# Fitting a helical minibinder to the lactose-specific EIIA component

An aspartate with histidines on either side is the most distinctive residue of this site, a charged interruption in a largely hydrophobic helical face. The target was the EIIA component of the bacterial lactose phosphotransferase system, and the binder was a 65-residue minibinder with two helices.

Target sequence: MNDQNTLNESEDQDPEMVSFGLIAQAGAARSMAFEALKAAKQGDFIHAEELLKQADSSILEAHHIQTSLLSKEARGEHTKVDVILVHAQDHLMTAILAKELIAEMVELYKKLDASA

Starting binder: SEEEIKKEIKKHIRKFRKEFIKILKELAEQAGEEDKIRIYELIDRVIEAVSNMEKFVDEFFEEQQ

The two are predicted to dock like this:
């Protein structure tokens, strides 16, 4: 008799914990993208590209978390803290946009460096 | 409260817009004319994205009333 198997089954299903995981992955992606921008400003484009790849990995993980939450909503498994989820979505969208913009800026810094 | 969270999200989105426009304008000062055109396209992209995020947030919190 062990009705407490829910700890093993539910460790990733607490909406607040899942939302914090999404925010953490989005924050990591944004941080790495800004470090890539710093590296590009210094002319270290190899490091900038490595950081952009790492940011992509964090965005992919955040996307998986988001997809899991959306699949629950579609099946009627309501996320009880919809307001926290909207906040987490804000962090994911801004992280994705930050990475995309910074990737474009890295290419522009490469062009500027080649002209110097 | 929901109102406080709404304000925090809008503050974050607006801070994001302000920071990226500043960075992009600084890059534009260094760029040649063709690259300036591209940079202002990126600025427009930031403005549009933030506007769309603000609309989504407003609509979400209207549905909670």

All structures and binding outcomes here were computed predictions, not measurements.

The binder's first helix ran from the target's Val83, past that aspartate, Asp90, to Met105 and Tyr109. The second ran back alongside it. Each variant was built on, and compared with, the best design to that point, called the parent sequence. Mutated residues always belong to the binder, and their contact partners to the target.

## A31V

Ala31, in the binder's loop, grazed the target's Leu112. The predicted verdict on A31V was beneficial. Valine packed against Leu112, its extra methyl groups probably reaching hydrophobic surface that alanine left exposed. A31V entered the parent sequence.

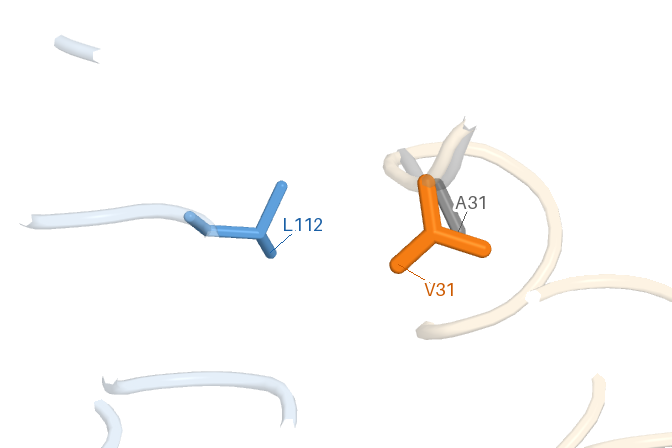
A31V beside Leu112, with the old side chain gray, the new one orange and target residues blue. The close-ups each come from a single predicted structure, whose polar contacts are dashed; the text goes by what most predictions agree on, which may be fewer bonds.

## E8H, F20L and E26D

In the first helix, Glu8 brushed His87, Phe20 lay against Phe34, Ala98, Leu101 and Ile102, and Glu26 just reached Lys41. Against the parent sequence, this variant likely lost on binding by a wide margin. His8 still only brushed His87, Asp26 had no steady partner, and Leu20 met Phe34 and Leu97. Binder Glu19 lost its salt bridge to target Arg30. Leucine may have underfilled the hydrophobic patch, though its effect was not isolated.

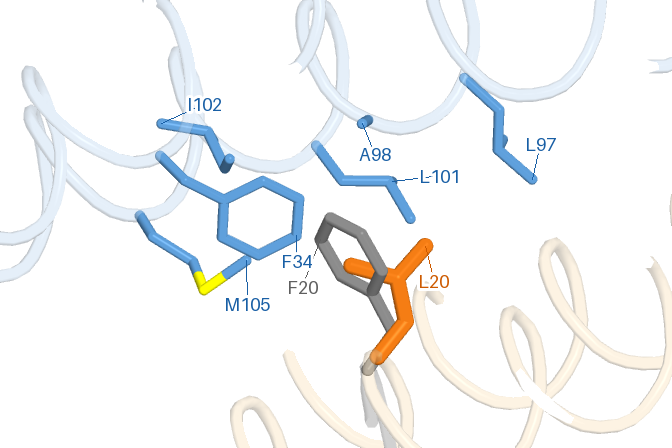
F20L among the target's Phe34, Leu97, Ala98, Leu101 and Ile102.

## I9T, F16K and L27F

Along the same helix, Ile9 touched His87 and Asp90, Phe16 covered Thr94, Leu97 and Ala98, and Leu27 met Met105, Leu108 and Tyr109. The predicted effect on binding was strongly detrimental. The binder could not be placed with confidence, so its new contacts were unknown. Lysine's charge over a nonpolar patch was one plausible cause.

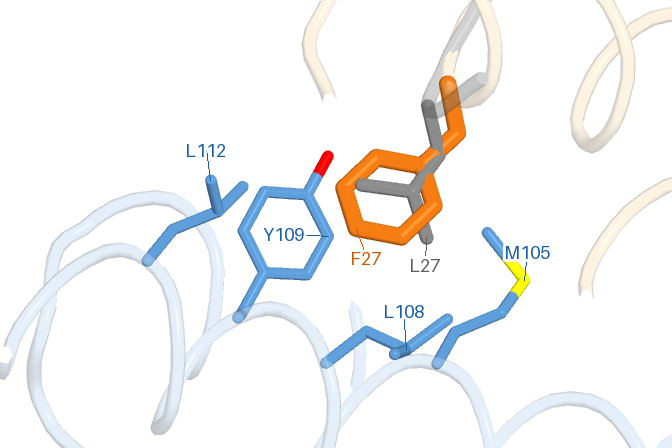
L27F with the target's Met105, Leu108, Tyr109 and Leu112.

## Q64M

The binder was altered at Gln64, which ended the second helix and had no lasting partner. With Q64M, its predicted grip stayed about as it was. Methionine reached the target's Val83, but this peripheral contact apparently added little, and the mutation was set aside.

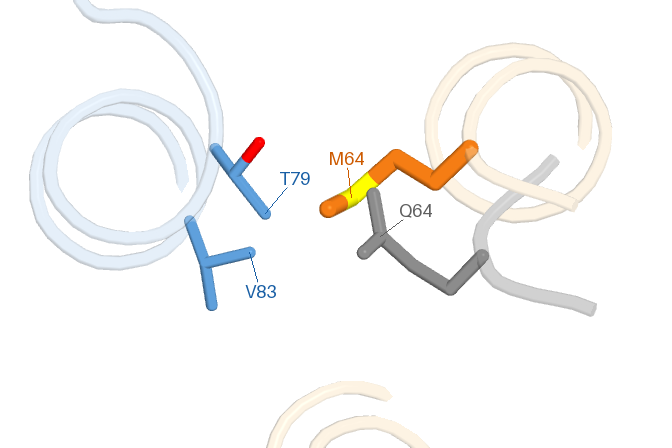
Q64M near the target's Thr79 and Val83.

## L42K

Leu42, in the second helix, rested on Leu101 and Glu104. When L42K was modeled, the complex was greatly destabilized. Lysine formed a salt bridge with Glu104 but left Leu101, and binder His12 and Glu19 lost their polar links to target Arg30. The new ion pair probably could not repay the lost packing and the cost of partly burying a charge.

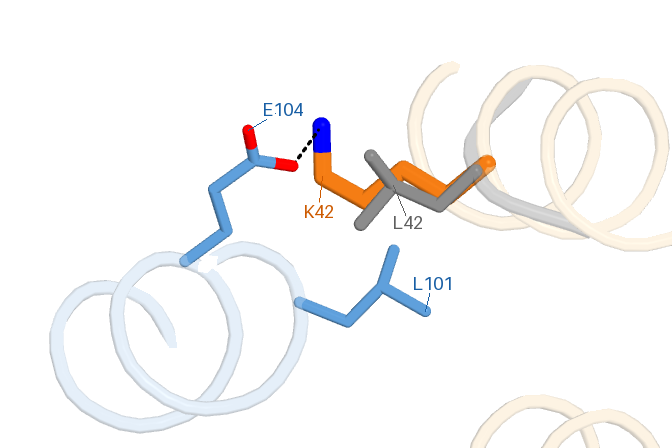
L42K beside the target's Leu101 and Glu104.

## I9M, L27I and F56H

Ile9 sat on His87 and Asp90, Leu27 on Met105, Leu108 and Tyr109, and Phe56 in the second helix skimmed Val86. Per the model, these mutations probably lowered affinity. Met9 exchanged Asp90 for Val86, Ile27 kept leucine's partners, and His56 skimmed Val86 and Gln89. Such modest contact changes did not clearly explain the loss.

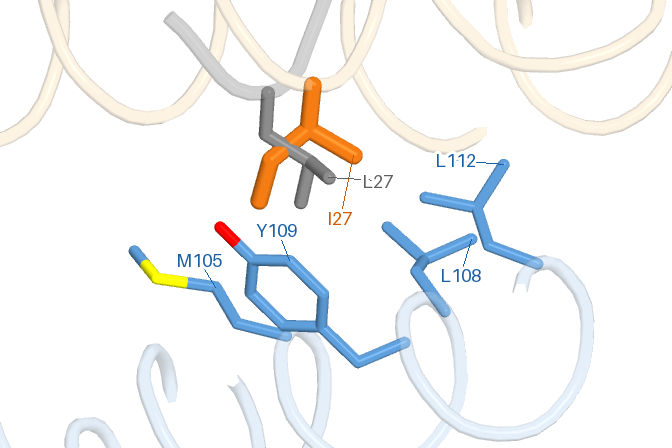
L27I against the target's Met105, Leu108, Tyr109 and Leu112.

## I5D, F56W and Q64M

Where the helix ends lay together, Ile5 touched Val83, Phe56 grazed Val86, and Gln64 had no steady partner. The computed verdict was beneficial. Asp5 kept Val83 and hydrogen-bonded to His87, Trp56 settled on Val86 and Gln89, and Met64 met Val83, which binder Phe61 left. Since Q64M alone had been neutral, the hydrogen bond, the larger ring or both probably mattered. All three were carried forward.

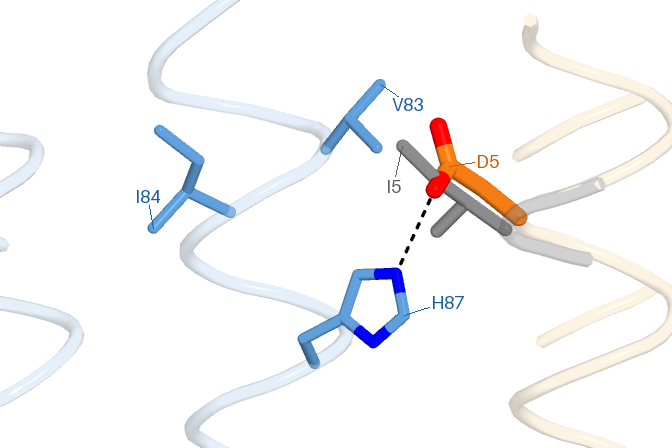
I5D near the target's Val83, Ile84 and His87.

## E8M, E19R, L27S and A49E

Glu8 brushed His87, Glu19 paired with the target's Arg30, Leu27 covered Met105, Leu108 and Tyr109, and Ala49 in the second helix grazed Leu97. Against the parent sequence, this variant likely lost heavily on binding. Met8 lost contact, Arg19 moved to Phe34, Ser27 hydrogen-bonded to Lys41 and Tyr109, and Glu49 pressed on Leu97. Giving up a salt bridge and leucine's packing, while setting a charge against Leu97, could each have hurt.

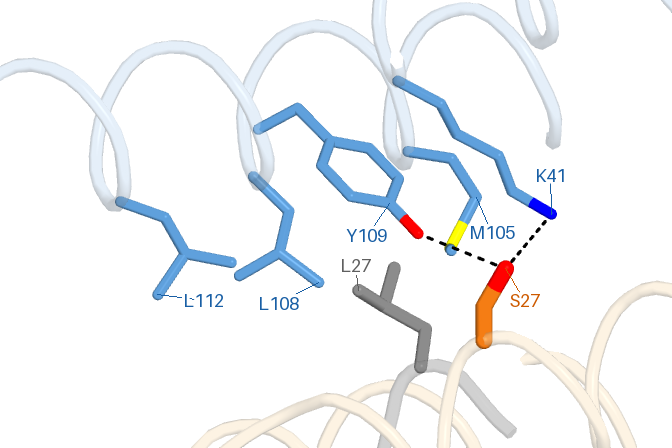
L27S with the target's Lys41, Met105, Leu108 and Tyr109.

## D5S, Q30K, M53I and W56F

Asp5 engaged Val83 and His87, and Gln30 at the first helix's end skimmed Tyr109 and Leu112. In the second helix, Met53 spanned Asp90, Met93 and Thr94, and Trp56 covered Val86 and Gln89. The predicted effect on binding was sharply detrimental. Lys30 leaned on Leu112 and Ile53 kept only Met93, while Ser5 and Phe56 hardly reached their partners. Undoing the recent hydrogen bond and ring packing was a likely cause.

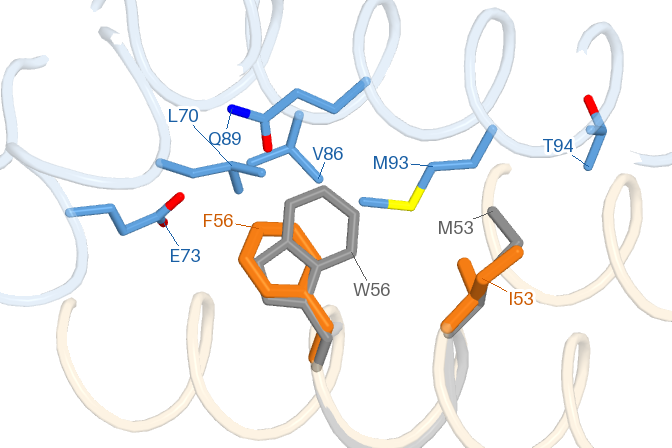
W56F and M53I near the target's Val86, Gln89, Met93 and Thr94, with the old binder laid onto the new pose.

## F20M, M53I and V57I

The binder was altered at Phe20, on the patch from Phe34 to Met105, at Met53, over Asp90, Met93 and Thr94, and at Val57, which lacked a steady partner. Its modeled grip was essentially unchanged. Met20 kept Phe34 and Leu101, Ile53 kept Met93, and Ile57 stayed clear. The thinner contacts did not explain the tie, and the parent sequence stood.

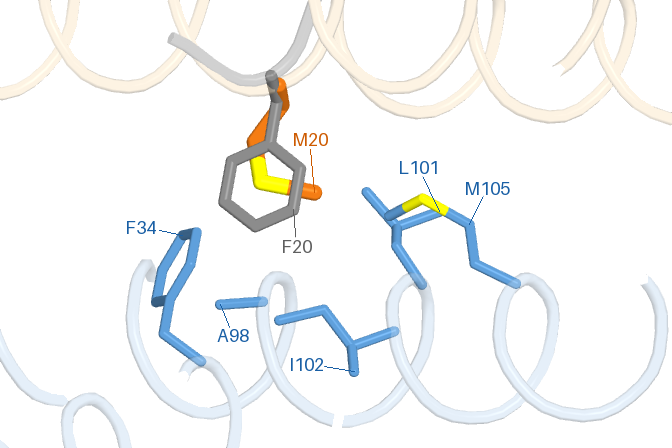
F20M over the target's Phe34, Ala98, Leu101, Ile102 and Met105.

## Q30K

Binder Gln30 lay at the fringe of Tyr109 and Leu112. When Q30K was modeled alone, the complex was about as stable as before. Lysine rested on Leu112 without forming a salt bridge, which suggested a tolerant edge position. It was not kept.

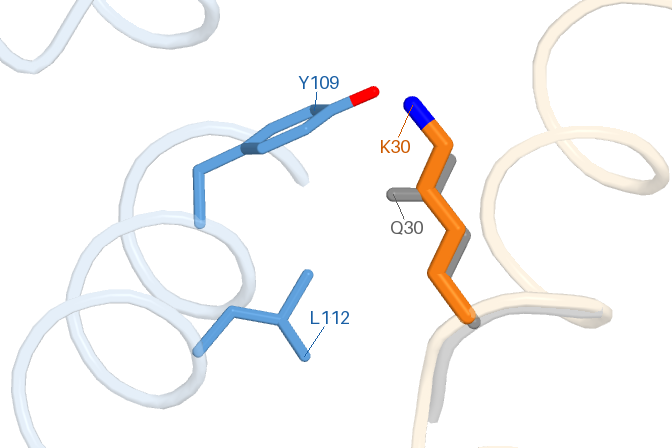
Q30K beside the target's Tyr109 and Leu112.

## I9V, F20W and F60W

Ile9 contacted Val86, His87 and Asp90, Phe20 occupied its hydrophobic patch, and Phe60, late in the second helix, covered Asp82, Val83 and Val86. Per the model, these mutations probably did not alter affinity. Each new residue kept the same partners, so the larger rings apparently fitted without finding more to grip. None was retained.

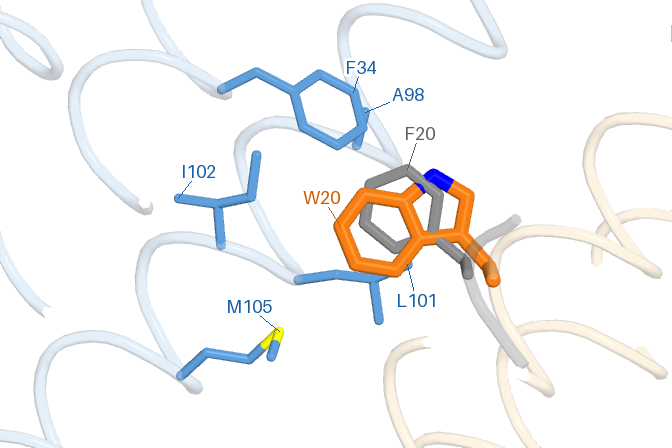
F20W among the target's Phe34, Ala98, Leu101, Ile102 and Met105.

## L42V, W56L and F60Y

Along the second helix, Leu42 met Leu101 and Glu104, Trp56 met Val86 and Gln89, and Phe60 met Asp82, Val83 and Val86. The predicted verdict was severely detrimental. No reliable binding arrangement emerged. Losing the tryptophan ring may have contributed, but the mutations could not be separated.

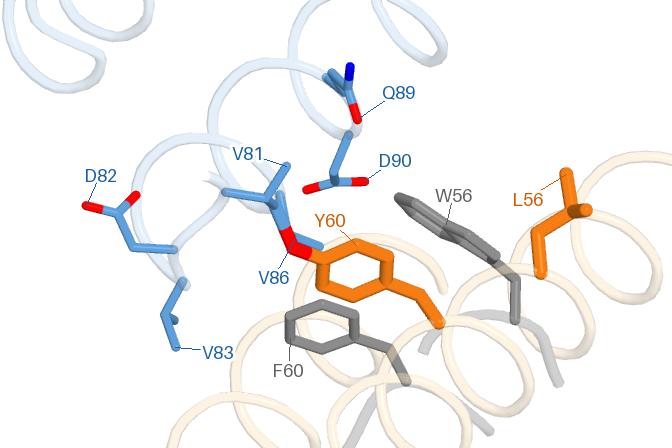
F60Y and W56L near the target's Asp82, Val83, Val86 and Gln89.

## I13L, F20M, I23N and V46L

In the first helix, Ile13 touched Asp90, Phe20 covered its patch, and Ile23 touched Met105; in the second, Val46 touched Leu101. Against the parent sequence, this variant likely won on binding. Leu13 kept Asp90, Met20 held the patch except Met105, and Leu46 added Leu97. Asn23 lay on Leu37 and Met105 and hydrogen-bonded to Lys41, which also gained a salt bridge from binder Glu26. Polar pairing at the rim and fuller packing plausibly shared the credit. All four joined the parent sequence.

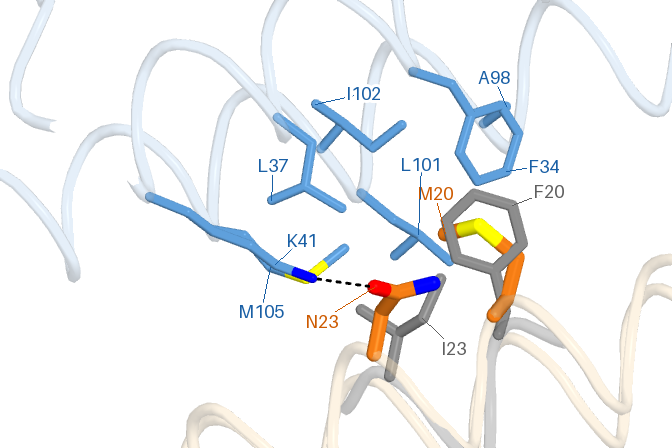
F20M and I23N with the target's Phe34, Leu37, Lys41, Leu101 and Met105.

## L42N, L46A and F60A

Leu42 rested on Leu101 and Glu104, Leu46 on Leu97 and Leu101, and Phe60 on Asp82, Val83 and Val86. The predicted effect on binding was neutral. Both alanines made only glancing contact, but Asn42, unlike the earlier lysine, kept Leu101 while bonding to Glu104. Binder Arg45 also paired with Glu104, perhaps offsetting lost packing and the lost hydrogen bonds of binder Asp5 and His12. The variant was not adopted.

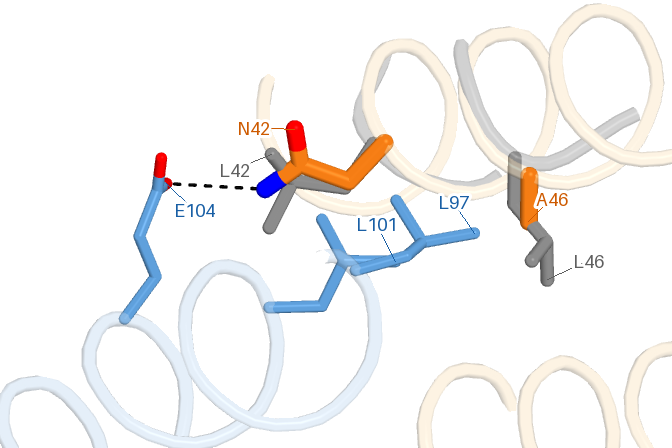
L42N and L46A beside the target's Leu97, Leu101 and Glu104.

## I9L, Q30K and R38K

The binder was altered at Ile9, against Val86, His87 and Asp90, at Gln30, now against Leu112, and at Arg38, whose salt bridge tied the second helix to Glu104. Its predicted grip was about the same. Leu9 and Lys30 kept those partners, while Lys38 scarcely reached Glu104, suggesting that this bridge was dispensable. The parent sequence remained.

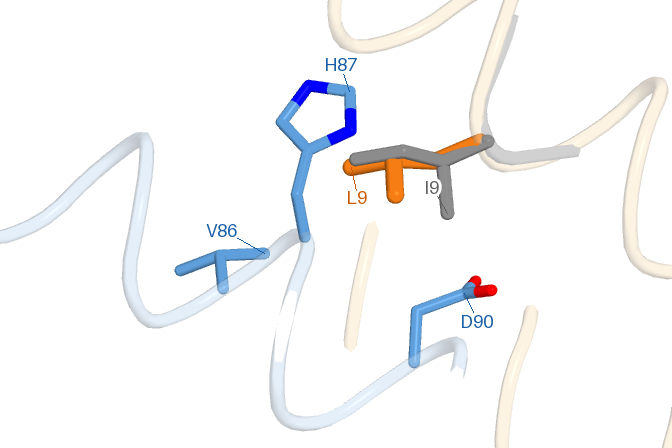
I9L against the target's Val86, His87 and Asp90.

## D5E

Asp5 lay against Val83 and His87 and hydrogen-bonded to the latter. When D5E was modeled, the complex was essentially unaffected. Glutamate preserved the bond and the Val83 contact, so either carboxylate seemed to serve. Aspartate stayed.

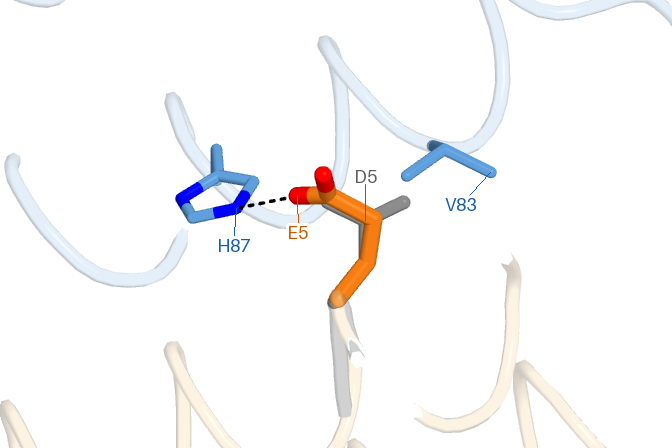
D5E beside the target's Val83 and His87.

## F16M, N23L and D35S

Phe16 covered the target's Arg30, Thr94, Leu97 and Ala98, Asn23 bonded to Lys41, and Asp35, early in the second helix, paired with Lys111. Per the model, these mutations probably lowered affinity. Met16 kept only Thr94 and Leu97, Leu23 lay on Phe34 and Leu37, and Ser35 just grazed Leu108 and Lys111. Losing both lysine interactions and the broad ring could account for the decline.

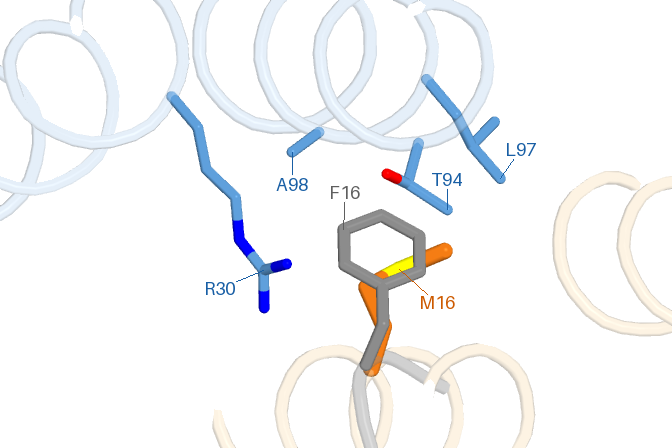
F16M with the target's Arg30, Thr94, Leu97 and Ala98.

## L24M

Leu24, in the first helix, touched Met105. The computed verdict on L24M was inconsequential. Methionine added Leu101 while binder Asn23 slipped off Met105, perhaps an even exchange. Leucine was retained.

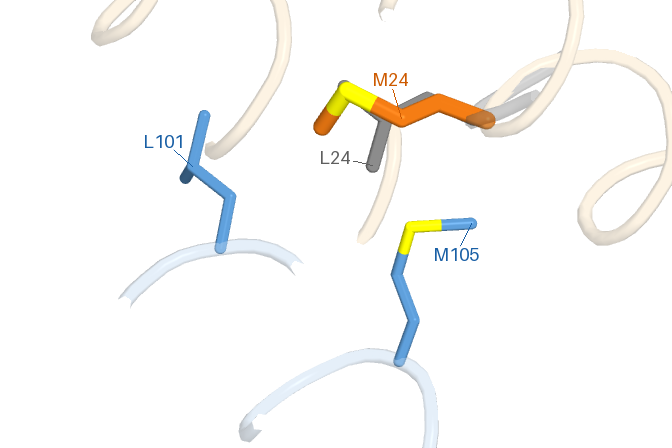
L24M beside the target's Leu101 and Met105.

## The resulting binder

The best design carried I5D, I13L, F20M, I23N, A31V, V46L, F56W and Q64M. It was predicted to bind far better than the starting binder, with a confidently modeled interface.

Final sequence: SEEEDKKEIKKHLRKFRKEMIKNLKELAEQVGEEDKIRIYELIDRLIEAVSNMEKWVDEFFEEMQ

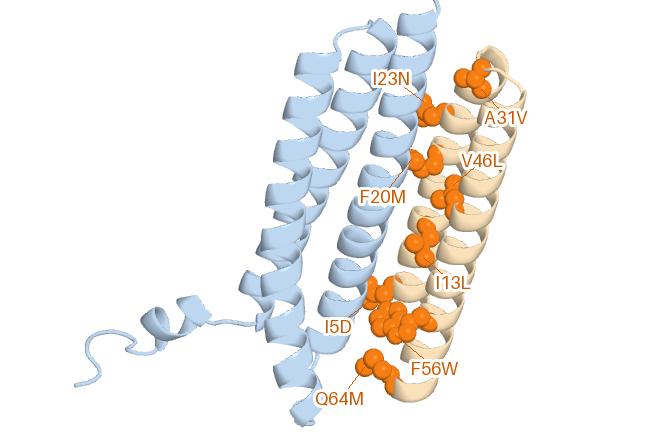
The whole final complex, with the target pale blue, the binder pale orange and side chains differing from the start as orange spheres.

## What this target wants

The predictions favored hydrophobic cover along the middle of the site: Phe16 over the target's Thr94, Leu97 and Ala98, methionine or a large aromatic at binder position 20 over Phe34 and Leu101, and Leu27 against Met105, Leu108 and Tyr109. Toward the ends, they favored Trp56 on the target's Val86 and Gln89, and valine over alanine in the loop. Binder position 9 accepted isoleucine, valine or leucine.

Polar side chains were favored where the target offered partners: a carboxylate at binder position 5 for His87, His12 for Asp90, Asn23 and Glu26 for Lys41, and Asp35 for Lys111. Most of these preferences came from grouped mutations or retained contacts, so they remained inferences.

The clearest thing to avoid was lysine at binder position 42, where leucine and asparagine both kept contact with the target's Leu101. Every variant that replaced Phe16, Leu27 or Trp56 also fared worse, though always with other mutations. Overall, the predictions favored keeping the hydrophobic center covered and placing charges beside polar partners without sacrificing that packing.